Student: An aspartate sits in a loop of this target, a HIT family protein from an Erysipelotrichia bacterium, with a lysine and several greasy side chains nearby. We have a 63-residue minibinder against it.

The target sequence is MCVFCSIIKGDIPTNLVYEDDVVIAILDISQATKGHTLVIPKKHYVNIYDVEEETLKHMIAVCKKMAILLTDRLNADGCNIVSNNNEAAGQAVGHIHFHVIPRYVGDDYYIRGQVHDYDLKEILAKITK

The starting binder is GLDEDFTPAEREEIRRQLREIPPEHRREFLRVLRRVKRNGDYDEAAFIEVARYVFAVFMQRIQ

Backbone model:
Amino acid sequence: MCVFCSIIKGDIPTNLVYEDDVVIAILDISQATKGHTLVIPKKHYVNIYDVEEETLKHMIAVCKKMAILLTDRLNADGCNIVSNNNEAAGQAVGHIHFHVIPRYVGDDYYIRGQVHDYDLKEILAKITK
Amino acid sequence: GLDEDFTPAEREEIRRQLREIPPEHRREFLRVLRRVKRNGDYDEAAFIEVARYVFAVFMQRIQ
Repeated sequence: MCVFCSIIKGDIPTNLVYEDDVVIAILDISQATKGHTLVIPKKHYVNIYDVEEETLKHMIAVCKKMAILLTDRLNADGCNIVSNNNEAAGQAVGHIHFHVIPRYVGDDYYIRGQVHDYDLKEILAKITK
Repeated sequence: GLDEDFTPAEREEIRRQLREIPPEHRREFLRVLRRVKRNGDYDEAAFIEVARYVFAVFMQRIQ
């Protein structure tokens, strides 16, 4: 059992933004930015690797709805949609969820990455073989 | 009481949380935690993590 399953059962109060038969959308407690929202399927899947494709398609459609709603109502300047899959990518709850993160010019949210000199031909060959 | 429903480690965390919750809201908070434990099938460590989440949500909603 995970915290999102308890929320979906109605056992934990939440700040509900949207609900249909397949998903809920709730405010993330951390509010990485103002309006930071989670889109969560009612059925328990661990992450992108085990979610059924029709559920995944519906989740992303709802992420689009949330991005538009949050941008309009909170006057956001942009939006990130993020899926963290497995611990290496920062997944803390073993129930798939997409983050919809409104962005504002000058905000303090960031994604850190470095440039590397990997051999692209070698990588491509491994992926496409 | 807390002794009937929670392990010693869970009670320690819950007591810490209760000190921050206004007295008039403590009964409802405990009702939520008991429901989550009863329905959720959590081990001790997992329940303590969920209880921290419930506390954060509960404090936000009573403001």

Tutor: That aspartate is the target's Asp11, and binder helices 2 and 3 and the loop between them lie over its surroundings. All structures and binding effects here are computed, and only experiments could confirm them.

Student: The binder's Val57, in helix 3, rests against target Ile29. Is V57W predicted to strengthen or weaken the complex?

Tutor: Weaken it, so we keep the starting design. The tryptophan reaches target Pro13 as well as Ile29, but binder Arg61 loses its hold on Pro13 and Thr14, and binder Arg35 loses its salt bridge to Asp11. Those losses may outweigh the added packing.

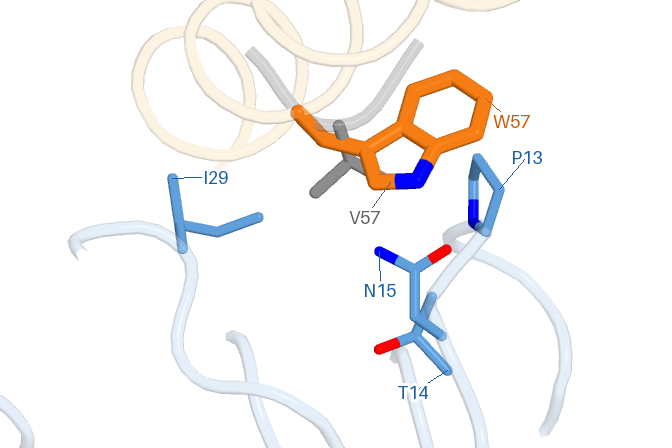
V57W is shown near target Pro13, Thr14, Asn15 and Ile29, with the old side chain gray, the new one orange and target residues blue. In every panel, a dashed line is a polar contact in that particular model; only those that persist from model to model count as bonds in the text.

Student: Binder Arg61, also in helix 3, lies against target Pro13 and hydrogen-bonds to the Thr14 backbone. How is the R61Y mutant expected to bind?

Tutor: Much more weakly than the running best, with no reliable placement on the target. A rigid ring probably cannot copy arginine's flexible reach to that backbone.

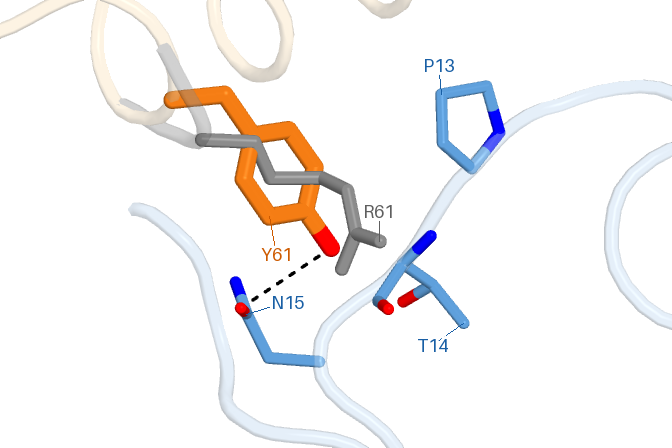
R61Y is shown with target Pro13, Thr14 and Asn15.

Student: Binder Val50, in helix 3, touches target Val3. Tell me whether V50I leaves predicted binding better or worse.

Tutor: Far worse, and the binder's position becomes uncertain. Isoleucine adds just one carbon, which suggests there is little spare room here.

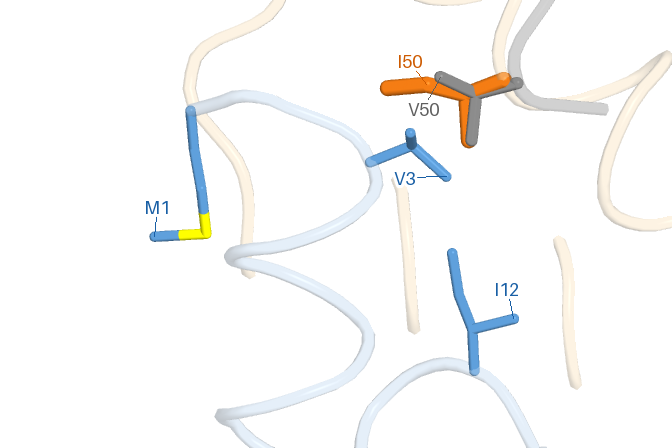
V50I is shown with target Met1, Val3 and Ile12.

Student: Binder Asn39, in helix 2, nestles against target Asp11 and hydrogen-bonds to it, while its backbone bonds to target Lys9. What does N39S do to the modelled complex?

Tutor: Weakens it, leaving no dependable arrangement. Serine can hydrogen-bond too, but may be too short to meet Asp11 as the amide does.

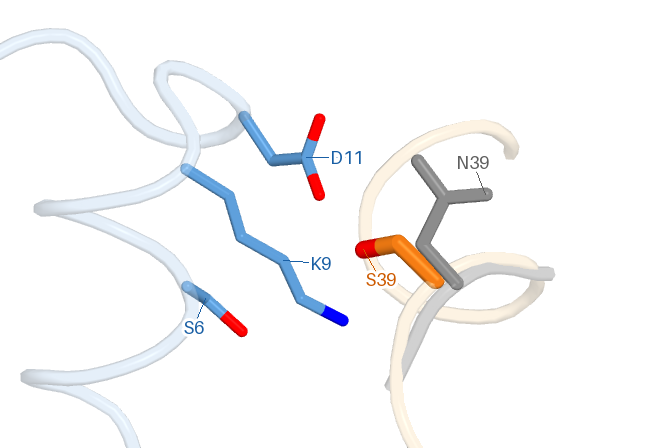
N39S is laid onto the earlier pose beside target Ser6, Lys9 and Asp11.

Student: Describe the expected binding when N39L replaces that same Asp11 partner.

Tutor: It is weaker than the running best's. The binder sits differently, and the leucine finds no lasting contact. Leucine is roughly asparagine's shape without its polar groups, so shape alone seems insufficient.

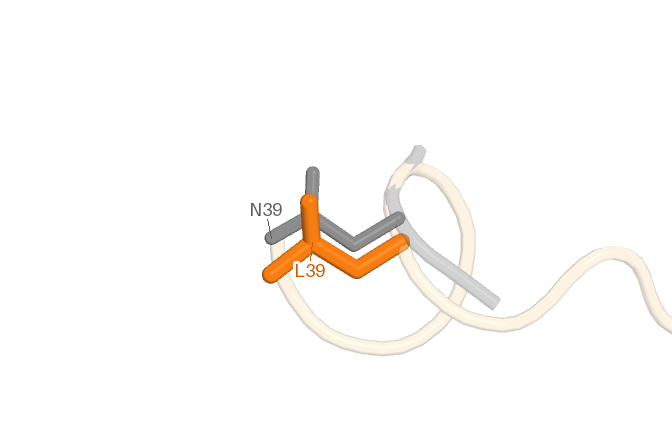
N39L is shown with the old binder laid onto the new pose and no target residue close enough to draw.

Student: Take V36A, Y42V and R61L together. Binder Val36, in helix 2, touches target Asp11 and Ile12, and Arg61 holds Pro13 and Thr14. The binder's loop residue Tyr42 covers target Met1 and Cys2, and hydrogen-bonds to Ser6 and the backbones of Cys2 and Val3. Better or worse, as predicted?

Tutor: Far worse, without a credible docking position. The replacements shrink side chains and remove hydrogen-bonding groups, but we cannot apportion the damage.

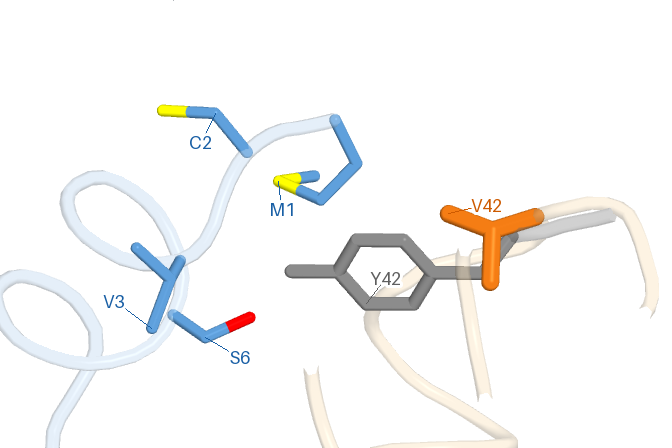
Y42V is laid onto the earlier pose beside target Met1, Cys2, Val3 and Ser6.

Student: Gly40, in the binder's loop, only grazes target Met1. Does G40S strengthen or weaken the computed complex?

Tutor: Strengthens it, and this mutant becomes the running best. The serine hydrogen-bonds to target Lys9, plausibly supplying a polar partner that glycine could not. The gain comes even though Arg35 loses its salt bridge to Asp11.

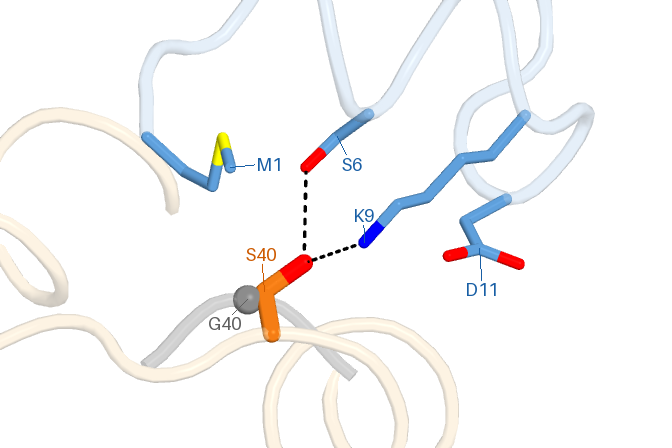
G40S is shown with target Met1, Ser6, Lys9 and Asp11.

Student: Binder Tyr53, in helix 3, spans target Val3, Ile7 and Ile12. How should the Y53M mutant bind compared with this new running best?

Tutor: Far more weakly in the prediction, with no settled position. Methionine is hydrophobic, but a thin, flexible chain probably covers that patch less well than a broad ring.

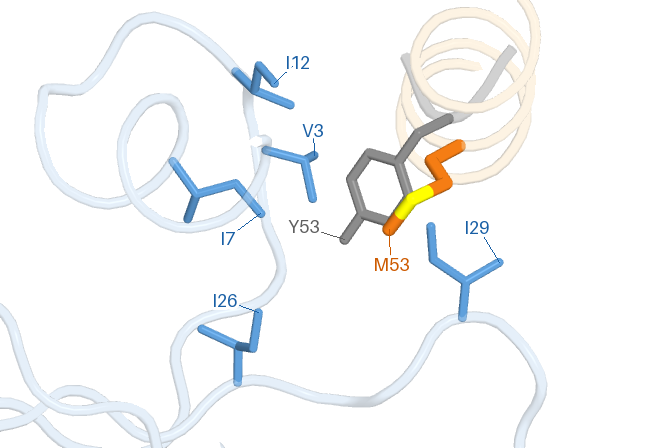
Y53M is shown with target Val3, Ile7, Ile12, Ile26 and Ile29.

Student: Binder Asn39 still bonds to Asp11 and Lys9. Tell me whether N39Q leaves expected binding better or worse.

Tutor: Far worse. The binder shifts, and the glutamine keeps no consistent contact. The amide survives but sits one carbon farther out, so its reach appears to matter as well as its chemistry.

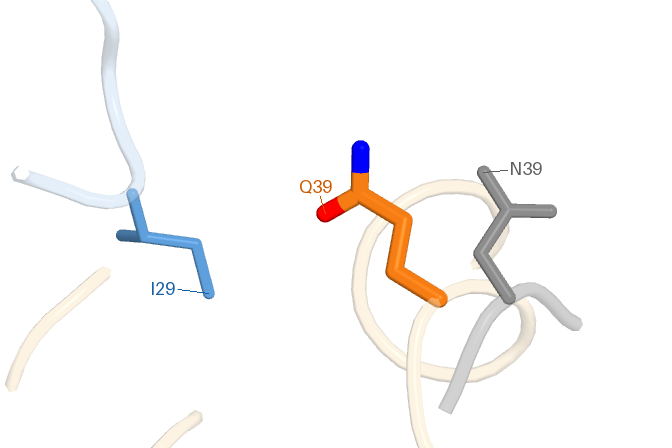
N39Q is shown near target Ile29, with the old binder laid onto the new pose.

Student: Now R35I, V50E and A56D. Binder Arg35, in helix 2, leans on Asp11 and bonds to its backbone, Val50 meets Val3, and Ala56, in helix 3, just brushes target Ile29. Is the modelled complex strengthened or weakened?

Tutor: Greatly weakened, with no trustworthy arrangement. Putting carboxylates beside greasy residues is usually costly, and isoleucine lacks arginine's polar tip. Any of these could be responsible.

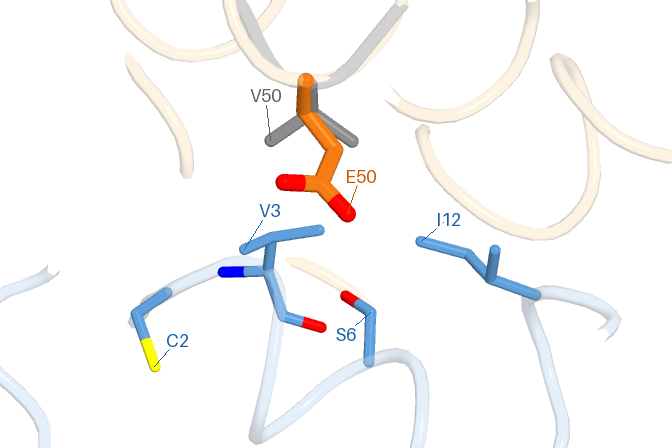
V50E is laid onto the earlier pose beside target Cys2, Val3, Ser6 and Ile12.

Student: Describe predicted binding with N39I, again in place of the asparagine that grips Asp11.

Tutor: It is much weaker than the running best's, and the placement is unresolved. A branched hydrocarbon offers the carboxylate no hydrogen bond, which fits the leucine result.

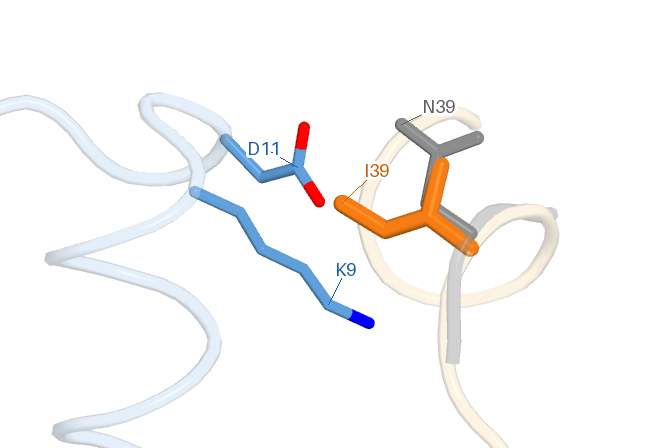
N39I is laid onto the earlier pose beside target Lys9 and Asp11.

Student: Binder Gln60, in helix 3, first bonded to target Asn15 but now lies against Ile29. Is Q60M computed to bind better or worse?

Tutor: Far worse, with no convincing position. Methionine would seem to suit an isoleucine neighbour, so the contacts do not explain this.

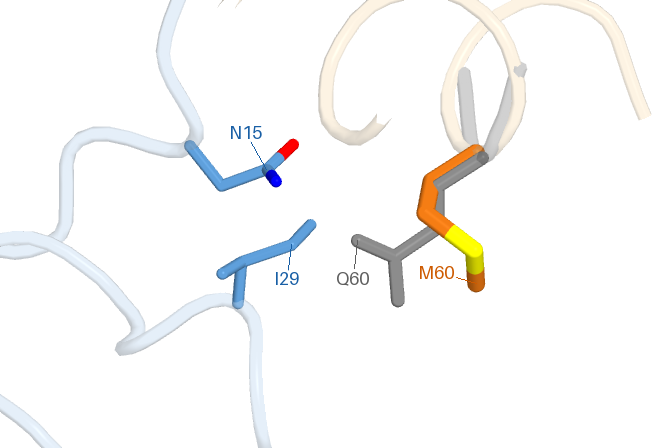
Q60M is laid onto the earlier pose beside target Asn15 and Ile29.

Student: Gln17, in binder helix 1, has no regular contact with the target. Does Q17F strengthen or weaken the predicted complex?

Tutor: Strengthens it, so it joins G40S in the running best. The phenylalanine makes no regular contact either. Elsewhere, binder Val32 gains packing against target Ile12, while Arg61 loses a hydrogen bond it had by then formed to Asn15. The effect is presumably indirect, perhaps through how the binder's helices settle together.

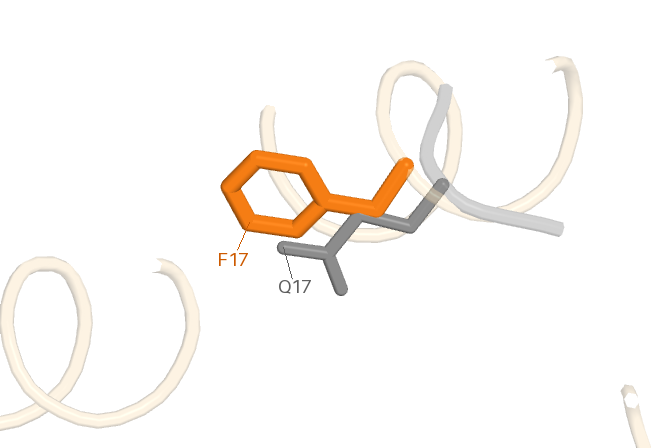
Q17F is shown with no target residue close enough to draw.

Student: Gln60 still rests on Ile29. How is the Q60N mutant expected to bind?

Tutor: About as well as the running best, which stays unchanged. The shorter asparagine hardly reaches Ile29, so that packing seems dispensable. Together with the methionine result, this hints that polarity matters more here than length.

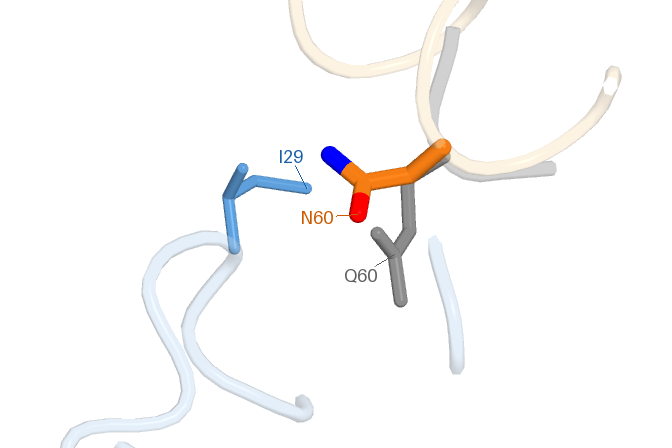
Q60N is shown with target Ile29.

Student: Tell me whether Y53H, replacing the ring over Val3, Ile7 and Ile12, leaves modelled binding better or worse.

Tutor: Worse. Histidine keeps Val3 and Ile7 but loses Ile12. A smaller, more polar ring apparently covers only part of the patch.

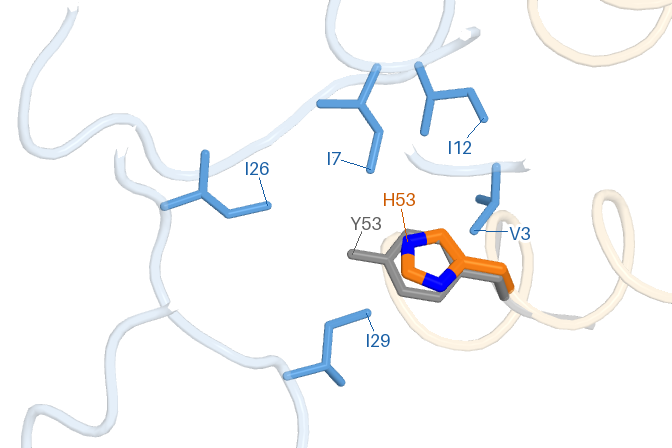
Y53H is shown with target Val3, Ile7, Ile12, Ile26 and Ile29.

Student: Consider V32Q, N39G and Y42G. Val32, in binder helix 2, now touches target Ile12 and Pro13, Asn39 holds Asp11, and Tyr42 holds the start of the target chain. What is predicted for the complex?

Tutor: It is greatly weakened and has no clear geometry. Two hydrogen-bonding side chains vanish and a greasy one turns polar, but their separate costs are unknown.

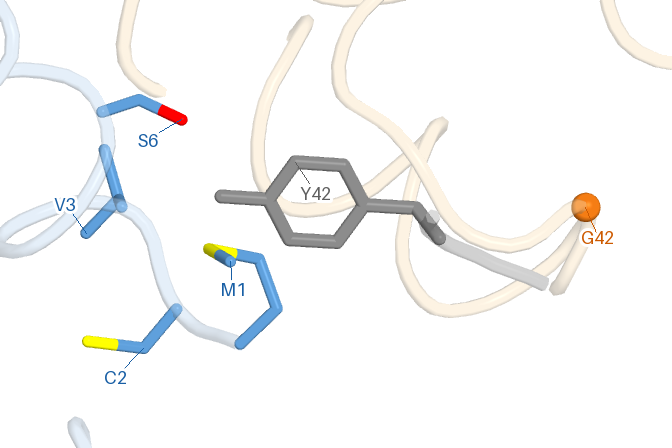
Y42G is laid onto the earlier pose beside target Met1, Cys2, Val3 and Ser6.

Student: Describe expected binding with V32L, N39D and Y53M, which alter the same contacts with Ile12 and Pro13, with Asp11, and with the Val3 patch.

Tutor: It is far weaker than the running best's, again without a reliable placement. An aspartate may repel Asp11, and Y53M already fared badly alone, so we learn little about V32L.

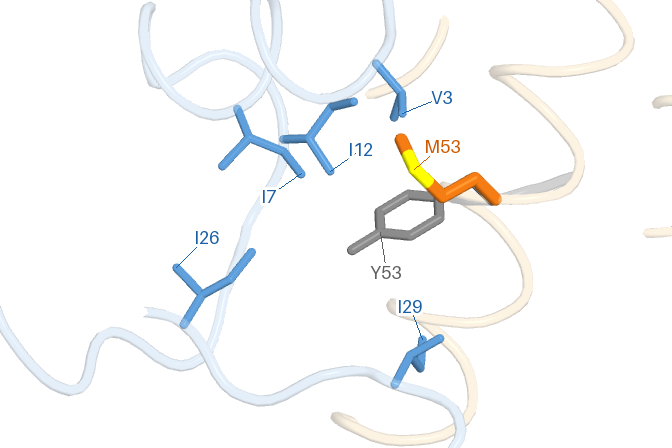
Y53M is laid onto the earlier pose beside target Val3, Ile7, Ile12, Ile26 and Ile29.

Student: Take F55L, V57W and I62A, all in binder helix 3. Phe55 and Ile62 make no sustained target contact, while Val57 now touches Pro13 and Ile29. Is predicted binding better or worse?

Tutor: Better, and all three are kept. Leu55 and Ala62 still make no sustained contact. Trp57 adds target Thr14 to Pro13 and Ile29, while Gln60 leaves Ile29. V57W alone hurt the starting design, so its value may depend on its companions or on the earlier G40S and Q17F. No single replacement can take the credit.

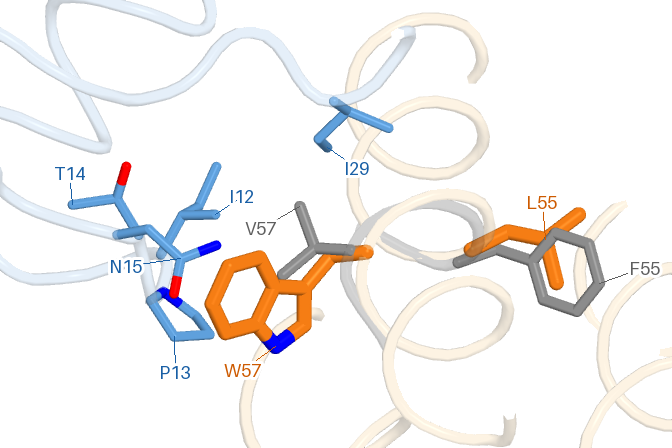
V57W and F55L are shown with target Ile12, Pro13, Thr14, Asn15 and Ile29.

Student: Which design is best overall?

Tutor: This last mutant, carrying Q17F, G40S, F55L, V57W and I62A. It is predicted to bind far better than the start, with a confidently modelled interface.

Its sequence is GLDEDFTPAEREEIRRFLREIPPEHRREFLRVLRRVKRNSDYDEAAFIEVARYVLAWFMQRAQ

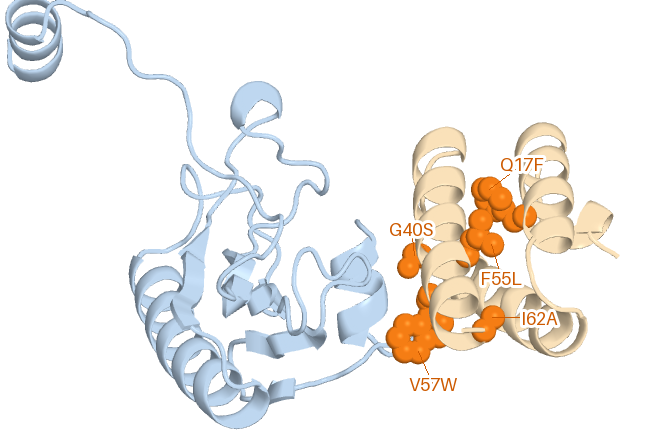
The whole final complex shows the target in pale blue, the binder in pale orange and side chains that differ from the start as orange spheres.

Student: So what does this target want from a binder?

Tutor: The predictions favor closely fitted polar groups beside a hydrophobic patch. On the polar side, they favor binder Asn39 and Arg35 at target Asp11, Ser40 at Lys9, and Tyr42 across the start of the target chain, though Arg35 and Tyr42 were changed only in combinations. Arg35's salt bridge appears optional.

Over the patch, they favor the broad ring of Tyr53 on target Val3, Ile7, Ile12 and Ile29, with compact Val50 on Val3. Binder Val32, Val36 and Val54 surround Ile12, and Ala56 meets Ile29. Trp57 covers Pro13, Thr14 and Ile29, but is favored only in the company of the other replacements.

They argue against shortening, lengthening or removing the amide of binder Asn39, enlarging Val50, or trading Tyr53 for something smaller or more flexible. They also disfavor methionine at binder position 60 and, at least in the starting design, tyrosine at 61.